Mutating an antibody Fv against a Halococcus phage repressor protein

The surface considered here was a patch of helices and loops near the N-terminus of the target, a phage repressor protein from Halococcus, or possibly one domain of it. The binder was an antibody Fv, its heavy and light chains each numbered sequentially. All structures and outcomes were computed, and none was checked by experiment.

Target sequence: MDYPILQFLADLDGYWIKPASMCLNLPYGRQAVASHCATLAEHGLVERHTDVAAYRIVEKGRAYLQNELSVEDLRETSDENDKDEDEDGDESG

Starting binder: VH: EVQLVQSGAEVKKPGESLKISCKGSGYDFTDYFIGWVRQMPGKGLEWMGFIWLEPGYANYAPSFQGQVTISADKSISTAYLQWSSLKASDTAMYYCARITDEDDSFFFDSWGQGTLVTVSS VL: DIQMTQSPSSLSASVGDRVTITCRASQSINDDLAWYQQKPGKAPKLLIYAADTLQSGVPSRFSGSGSGTDFTLTISSLQPEDFATYYCQQRYGGTFTFGQGTKVEIK

In silico complex, binder last:
């Protein structure tokens, strides 16, 4: 589900798309699309509009589709978040 | 007032091409979808597909995929339904309808008057 | 594909009767269902969307109910102008499927 949603947003790059509009063009339910869009936004692959529940692809999402982001690149981002200063006991940053 | 005005009735022969039109007025044409619905003589309604006008993205019912082309010209607020080679079984009434996203509920809220296509063998 | 089955295919009723038309989806479509009225020689007209929401300008004798797979259109007191064919229509998951229609004839 995530890859078809991300590809659809990439095909419509520059447009803010509501989950309801995506489900008219993809074989998924509206609630499932909305949940997956929120997850894609949490991973920094799409951005959510400030005023409405609408999404568009960002550079990281485009790179992911084109295989410019490896699993390690995504894991390193997550590891940096998990290895906050509290875990290391070094509050340098 | 929202209006969808379709092109006039057509009488064609098998193998001929055809492009029928649906012109919208009274609203921002590019903010919506236009759907096409077939009704064969004495039969029910069959959705054929729709076009998302802003990006020009078309989607088709499986039974109509590859059978027709749905397109639009945003500059004149017009959607099109096109056949490259008509069959006698294409004889039907064809409606266009606007798909609204009011409250994220998509439904056919405005319909054109219909275009009767007759394909005589 | 999601199949939509209407029942009955046709019915005859008298002015003032309560009429009930049902629509069944082959899988759950939540409340993504609309009802349309079509009179002979005319384009369809939207009556109800989101299973139970009455479209503006539609008489209050029309109502819809249901969710999931089973839906009902009710006309509480049939009027002469309600002679028509009624269609349900789902719009779940990128498809728009109509039921086969229910013809309502005034007896």
């Amino acid at each position: 589900m995530d890859y078809p949603i991300l590809q659809f947003l990439a095909d419509l790059d520059g447009y803010w798309i509501k989950p309801a509009s995506m489900c008219l063009n993809l074989p998924y339910g509206r609630q499932a699309v909305a949940s997956h869009c929120a997850t894609l936004a949490e991973h920094g692959l799409v951005e959510r509009h400030t005023d409405v529940a609408a999404y568009r692809i960002v550079e990281k999402g485009r790179a992911y589709l084109q295989n410019e982001l490896s699993v390690e690149d995504l894991r390193e981002t997550s590891d940096e978040n998990d290895k906050d200063e509290d875990e290391d006991g070094d509050e340098s940053g | 007032e929202v209006q969808l005005v379709q092109s006039g009735a057509e009488v064609k022969k098998p193998g001929e091409s055809l492009k029928i039109s649906c012109k919208g007025s009274g609203y921002d044409f590019t903010d919506y979808f236009i759907g096409w619905v077939r009704q064969m003589p004495g039969k029910g309604l069959e959705w054929m597909g729709f076009i998302w006008l802003e990006p020009g993205y078309a989607n088709y019912a499986p039974s109509f995929q590859g059978q027709v082309t749905i397109s639009a010209d945003k500059s004149i607020s017009t959607a099109y339904l096109q056949w490259s080679s008509l069959k006698a079984s294409d004889t039907a009434m064809y409606y266009c309808a606007r798909i609204t996203d009011e409250d994220d509920s998509f439904f056919f809220d405005s319909w054109g008057q219909g275009t009767l296509v007759t394909v005589s063998s | 594909d999601i199949q939509m089955t209407q029942s009955p295919s046709s019915l005859s009723a008298s002015v003032g009767d309560r009429v009930t038309i049902t629509c069944r989806a082959s899988q759950s479509i939540n409340d993504d269902l609309a009802w349309y009225q079509q009179k002979p020689g005319k384009a369809p007209k939207l009556l109800i969307y989101a299973a139970d929401t009455l479209q503006s300008g539609v008489p209050s004798r029309f109502s819809g109910s249901g969710s999931g797979t089973d839906f009902t259109l009710t006309i509480s007191s049939l009027q002469p102008e309600d002679f028509a064919t009624y269609y349900c229509q789902q719009r779940y998951g990128g498809t728009f499927t109509f039921g086969q229609g229910t013809k309502v004839e005034i007896k």

Each trial was built on and compared with the best design so far, called the reference. The first reference was the starting binder, which the modeling could not place reliably on the target.

Trial 1. Computed assessment of heavy F33I, P55L and D104Y together placed the variant below the reference. Neither design had a dependable position on the target, so contacts offered no explanation. The starting binder remained the reference.

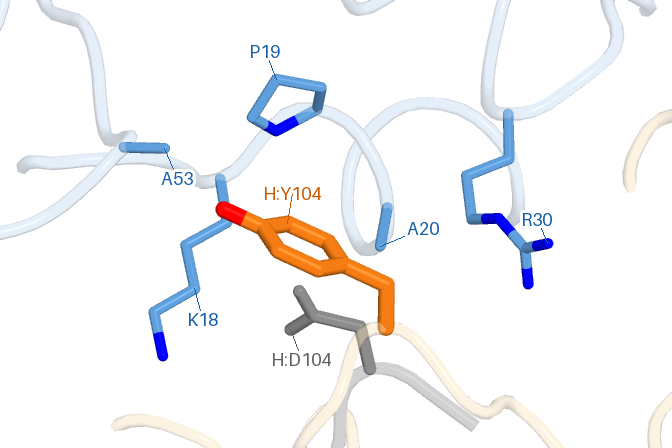
Heavy D104Y with target K18, P19, A20 and R30, colored as in all close-ups: old side chain gray, new side chain orange, target residues blue. Here and below, any dashes link polar atoms that lie close in one sampled model; the text follows the consensus of the predictions, so the two can differ.

Trial 2. The modeled complex suggested that heavy W52M and P55F with light R91H tightened binding. A definite pose emerged. In CDR-H2, heavy M52 lay against target F8 and S21, and heavy F55 against target L12, Y15 and I17. In CDR-L3, light H91 touched target L24 and hydrogen-bonded to its backbone. Flexible methionine and aromatic phenylalanine plausibly suited this largely nonpolar surface, although no mutation could be credited individually. All three were carried forward.

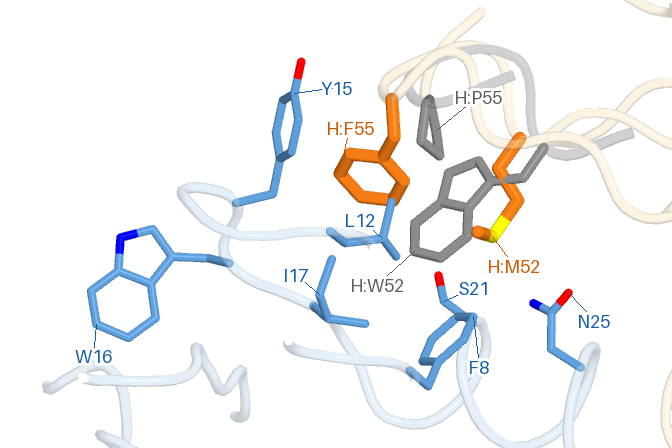
Heavy W52M and P55F with target F8, L12, Y15, I17 and S21.

Trial 3. The binder with heavy D103Q was predicted to outbind the reference. The mutation removed a negative charge from CDR-H3, but neither side chain made lasting contact with the target, leaving the gain unexplained. This variant became the reference.

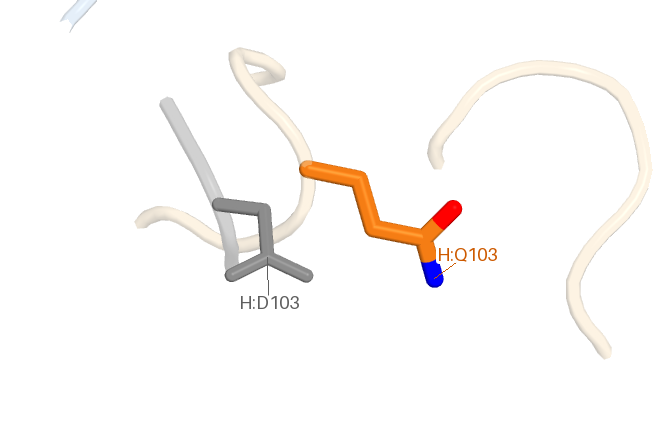
Heavy D103Q, with no target residue near enough to draw.

Trial 4. Under heavy M52E, predicted binding was impaired. Methionine had rested on target F8 and S21, whereas glutamate formed a salt bridge with target K18 in a shifted pose. Heavy T30 and E54 also reached target K18, and heavy F33 met target A20, but heavy F55 lost target L12, Y15 and I17. The new contacts apparently could not repay the lost hydrophobic packing, and methionine stayed.

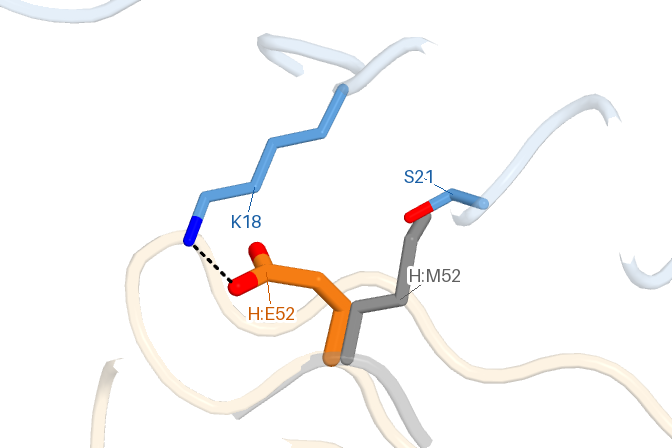
Heavy M52E with target K18 and S21, the old binder superimposed on the new pose.

Trial 5. Light F96H was predicted to disfavor complex formation strongly. The CDR-L3 phenylalanine had pressed against target L24, and with histidine there the binder had no reliable pose. A smaller, more polar ring was probably a poor partner for leucine. The mutation was dropped.

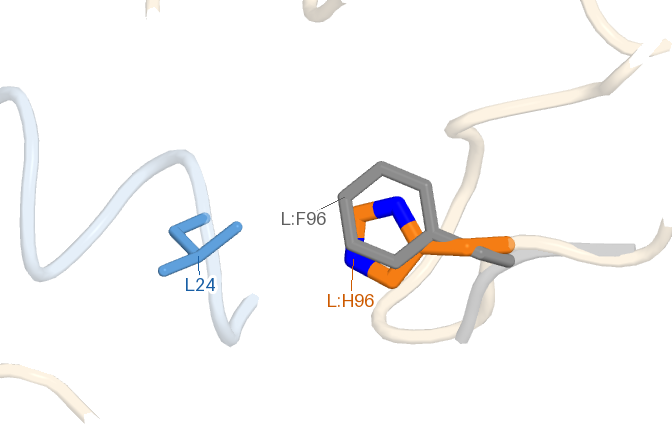
Light F96H with target L24, the variant superimposed on the earlier pose.

Trial 6. For light G94R, computed binding was far weaker than that of the reference. The backbone of this CDR-L3 glycine had hydrogen-bonded to the backbone of target L24, and arginine left the pose uncertain. Such a close approach may have needed glycine's small size or conformational freedom. Glycine was retained.

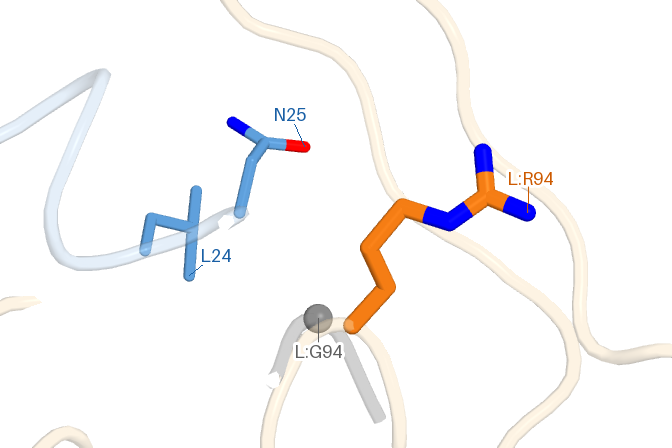
Light G94R with target L24 and N25, the variant superimposed on the earlier pose.

Trial 7. Modeling of heavy F33V placed it above the reference. Both side chains at this CDR-H1 position touched target L24, and heavy M52 lost its contact with target S21. Compact valine may have fitted more easily beside the leucine, though the contacts alone did not explain the gain. Valine joined the reference.

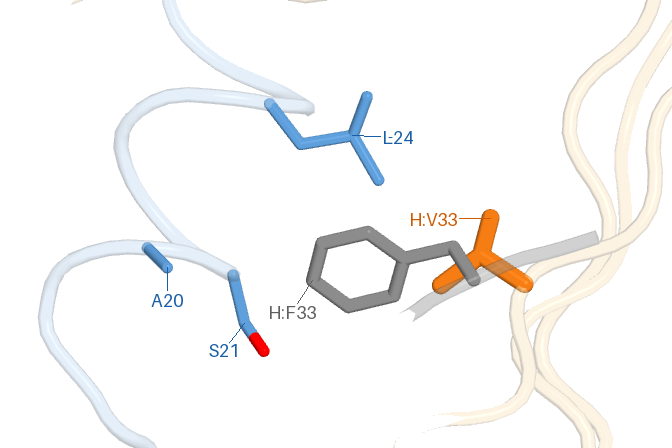
Heavy F33V with target A20, S21 and L24.

Trial 8. The model suggested that heavy T100G loosened binding. This CDR-H3 position had no persistent target contact before or after, and heavy N59 even gained a hydrogen bond to target N25. Glycine might have made the loop too flexible, but the contacts gave no reason for the decline. Threonine stayed.

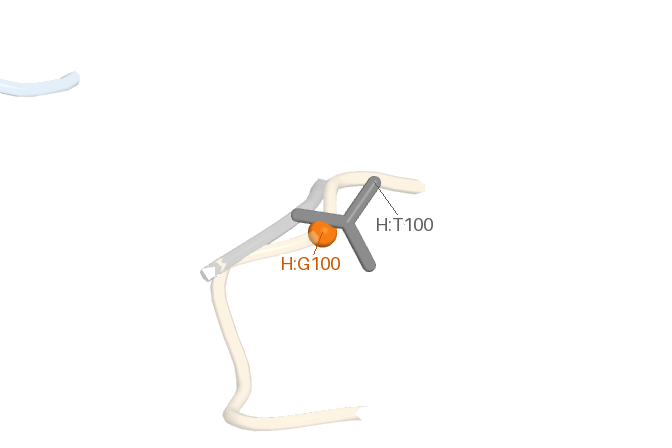
Heavy T100G, with no target residue in drawing range.

Trial 9. The binder with light D31N roughly matched the reference in predicted binding. Neither aspartate nor asparagine at this CDR-L1 position engaged the target steadily, so the charge seemed to matter little. The reference stood.

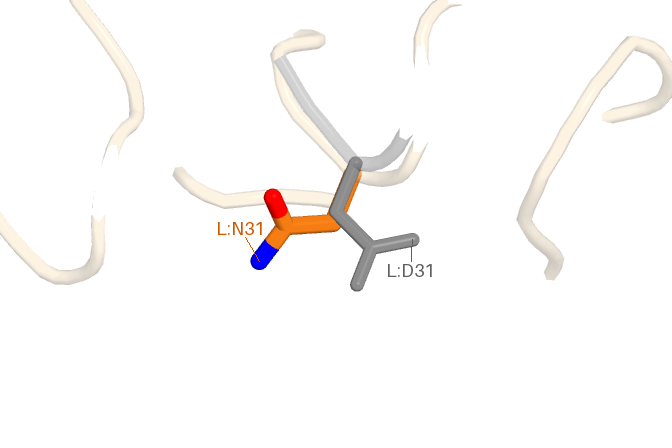
Light D31N, with no target residue close enough to show.

Trial 10. Under heavy Y32L and S105A with light G93A, predicted binding was essentially preserved. The heavy positions, in CDR-H1 and CDR-H3, stayed out of regular contact. Light G93 in CDR-L3 had only grazed target L24 through P27, while alanine settled against target L26 and P27. Heavy D31 also gained a salt bridge with target K18. The added contacts brought no net advantage, and nothing was kept.

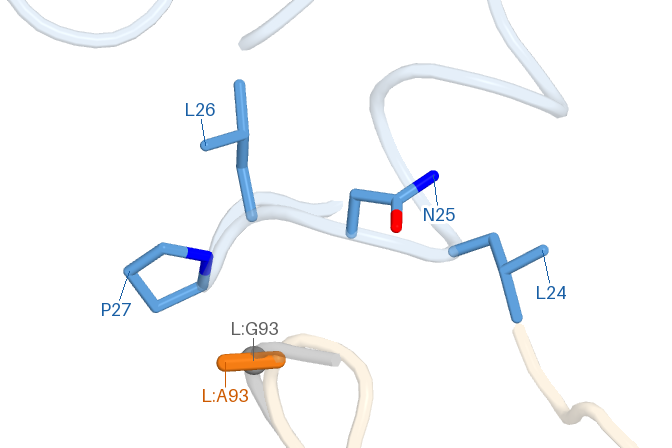
Light G93A with target L24, N25, L26 and P27.

Trial 11. Heavy V33I, F55R and N59R together were predicted to disfavor complex formation severely. Previously, heavy V33 had touched target L24, heavy F55 had covered target L12, Y15 and I17, and heavy N59 in CDR-H2 had brushed target N25. Now no credible pose remained. Putting a charge on the nonpolar patch under heavy F55 was a plausible cause, but it was not isolated. All three were discarded.

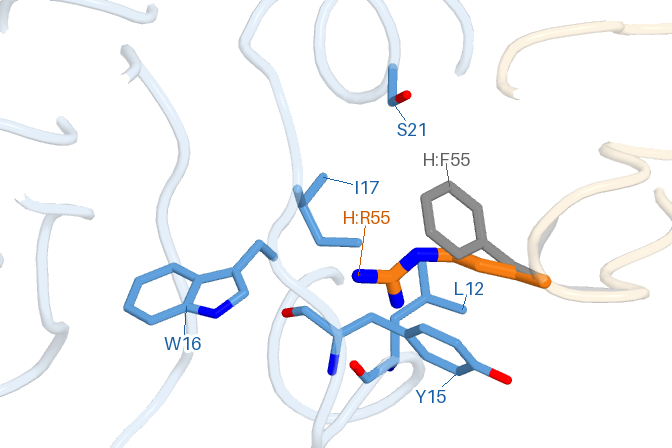
Heavy F55R with target L12, Y15, W16, I17 and S21, the variant superimposed on the earlier pose.

Trial 12. For heavy F29L and S105A with light G93A, computed binding was about on par with the reference. Heavy positions 29, in CDR-H1, and 105 had no sustained target contact in either form. The methyl group of light A93 again firmed up contact with target L26 and P27 without evident benefit. The reference was unchanged.

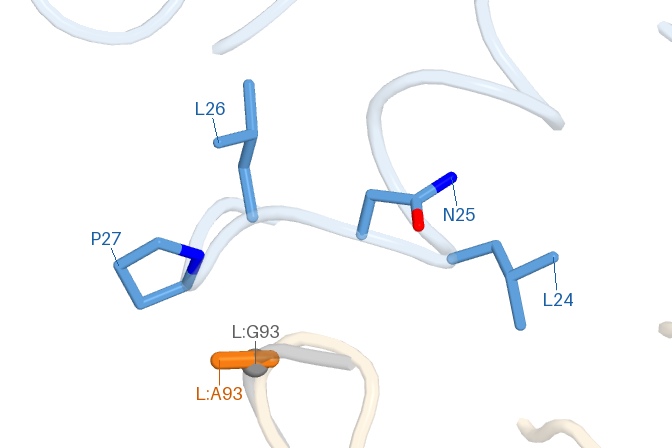
Light G93A alongside target L24 through P27.

Trial 13. Computed assessment of heavy L53V, E102D and S105A put the variant about level with the reference. These conservative changes in CDR-H2 and CDR-H3 lay outside the steady contacts. Elsewhere, heavy N59 gained a hydrogen bond to target N25, and heavy D104 lost contact with target R30. None was adopted.

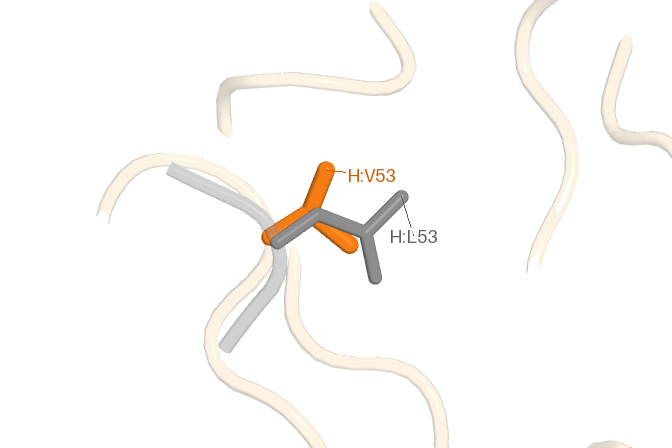
Heavy L53V, with no target residue near enough to appear.

Trial 14. The modeled complex suggested that heavy F55V, D101Y and F106Y greatly loosened binding. Heavy V55 kept target L12 and Y15 but no longer reached I17. In CDR-H3, heavy Y101 traded a salt bridge with target R30 for packing against target A20 and R30. Heavy Y106 kept phenylalanine's contacts with target C23 and L24 and added hydrogen bonds to the backbone of target A20 and L24. However, heavy M52 lost target L24, and heavy D104 lost target R30. Thinner hydrophobic coverage may have outweighed the new bonds, and the set was rejected.

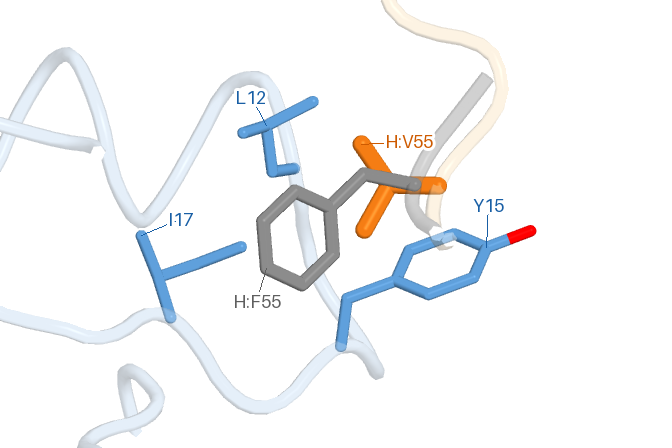
Heavy F55V with target L12, Y15 and I17, the old binder superimposed on the new pose.

Trial 15. The binder with heavy L53V alone was predicted to roughly match the reference. Neither side chain held on to the target. Heavy D104 again lost target R30, suggesting that this contact was dispensable. Leucine remained.

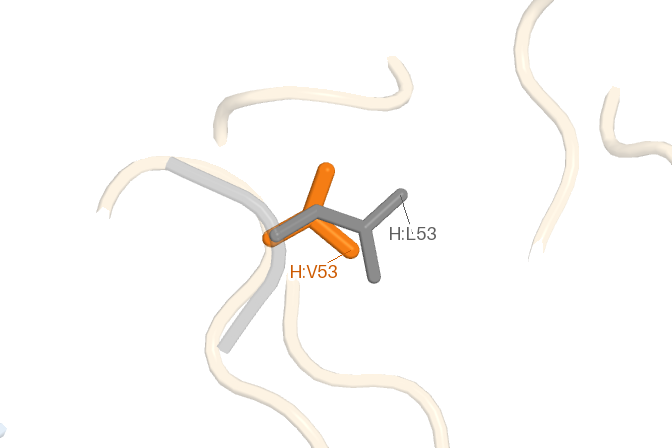
Heavy L53V, with no target residue within drawing distance.

Trial 16. Under heavy D101W, predicted binding was largely preserved. Aspartate's salt bridge with target R30 gave way to tryptophan lying across target P19, A20, C23 and R30, and heavy M52 regained target S21. A broad ring could apparently stand in for the charge pair. With no clear gain, aspartate stayed.

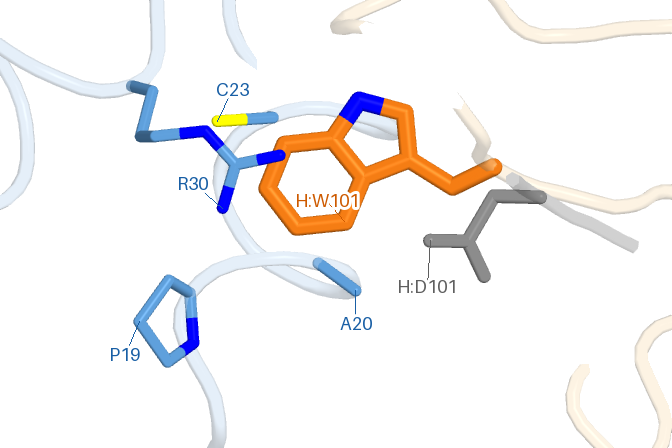
Heavy D101W with target P19, A20, C23 and R30.

Trial 17. Heavy F106I with light Y92D and F96W was predicted to disfavor complex formation strongly. Heavy I106 kept target L24 but lost C23. In CDR-L3, light D92 gave up tyrosine's contact with target P27, and light W96 only skimmed target L24. Heavy M52 also lost target L24, while heavy N59 gained a hydrogen bond to target N25. Eroded packing around the leucine probably contributed, though blame could not be divided. None was carried forward.

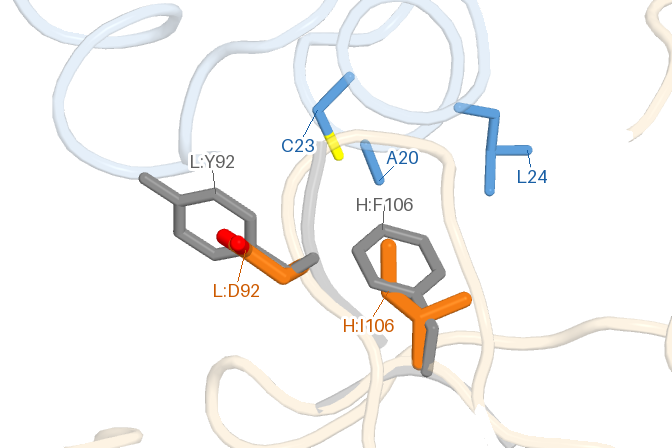
Heavy F106I and light Y92D with target A20, C23 and L24, the old binder superimposed on the new pose.

Trial 18. For heavy F50S with light G93I and G94L, computed binding was far weaker than that of the reference. Serine in CDR-H2 abandoned phenylalanine's contacts with target L24 and N25. Light I93 met target P27, and light L94 touched target N25 and L26 but lacked glycine's backbone hydrogen bond to target L24. Heavy M52 lost target L24, light H91 lost its hydrogen bond there, and light Y92 lost target P27. New contacts from heavy M52, Y57 and F106 to target S21, N25 and A20, respectively, did not compensate. Added bulk may have pushed CDR-L3 away, though heavy F50S could also have contributed. The set was dropped.

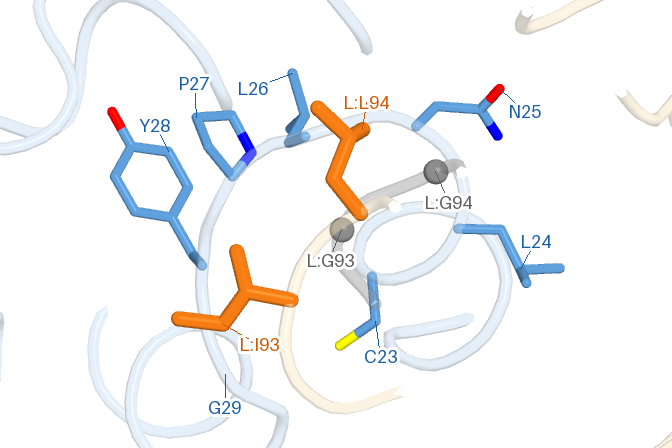
Light G93I and G94L with target C23 through G29.

The best design overall came from trial 7 and carried heavy F33V, W52M, P55F and D103Q with light R91H. It had a confidently modeled interface and was predicted to bind far better than the starting binder.

Final binder: VH: EVQLVQSGAEVKKPGESLKISCKGSGYDFTDYVIGWVRQMPGKGLEWMGFIMLEFGYANYAPSFQGQVTISADKSISTAYLQWSSLKASDTAMYYCARITDEQDSFFFDSWGQGTLVTVSS VL: DIQMTQSPSSLSASVGDRVTITCRASQSINDDLAWYQQKPGKAPKLLIYAADTLQSGVPSRFSGSGSGTDFTLTISSLQPEDFATYYCQQHYGGTFTFGQGTKVEIK

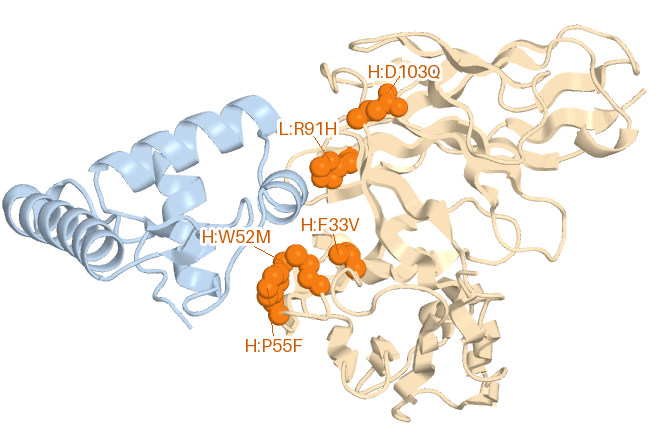
The final complex, with the target pale blue, the binder pale orange and side chains that differ from the start as orange spheres.

The predictions favored enclosing target L24 in nonpolar side chains: a compact valine at heavy 33, methionine at heavy 52, and phenylalanines at heavy 50, heavy 106 and light 96. The backbone of that leucine took hydrogen bonds from light H91 and G94. Aromatic rings covered the flanks, with heavy F55 on target L12, Y15 and I17, heavy Y57 on target F8 and L12, and light Y92 on target P27. Beside target R30, heavy 101 accepted either aspartate or tryptophan. Away from the contacts, the models preferred glutamine to aspartate at heavy 103 and threonine to glycine at heavy 100.

The predictions argued against a negative charge at heavy 52, a polar ring at light 96 and bulk at light 94. Less directly, they discouraged sets of mutations that stripped aromatic side chains from the interface. Extra salt bridges and hydrogen bonds did not rescue variants that lost their modeled hydrophobic packing.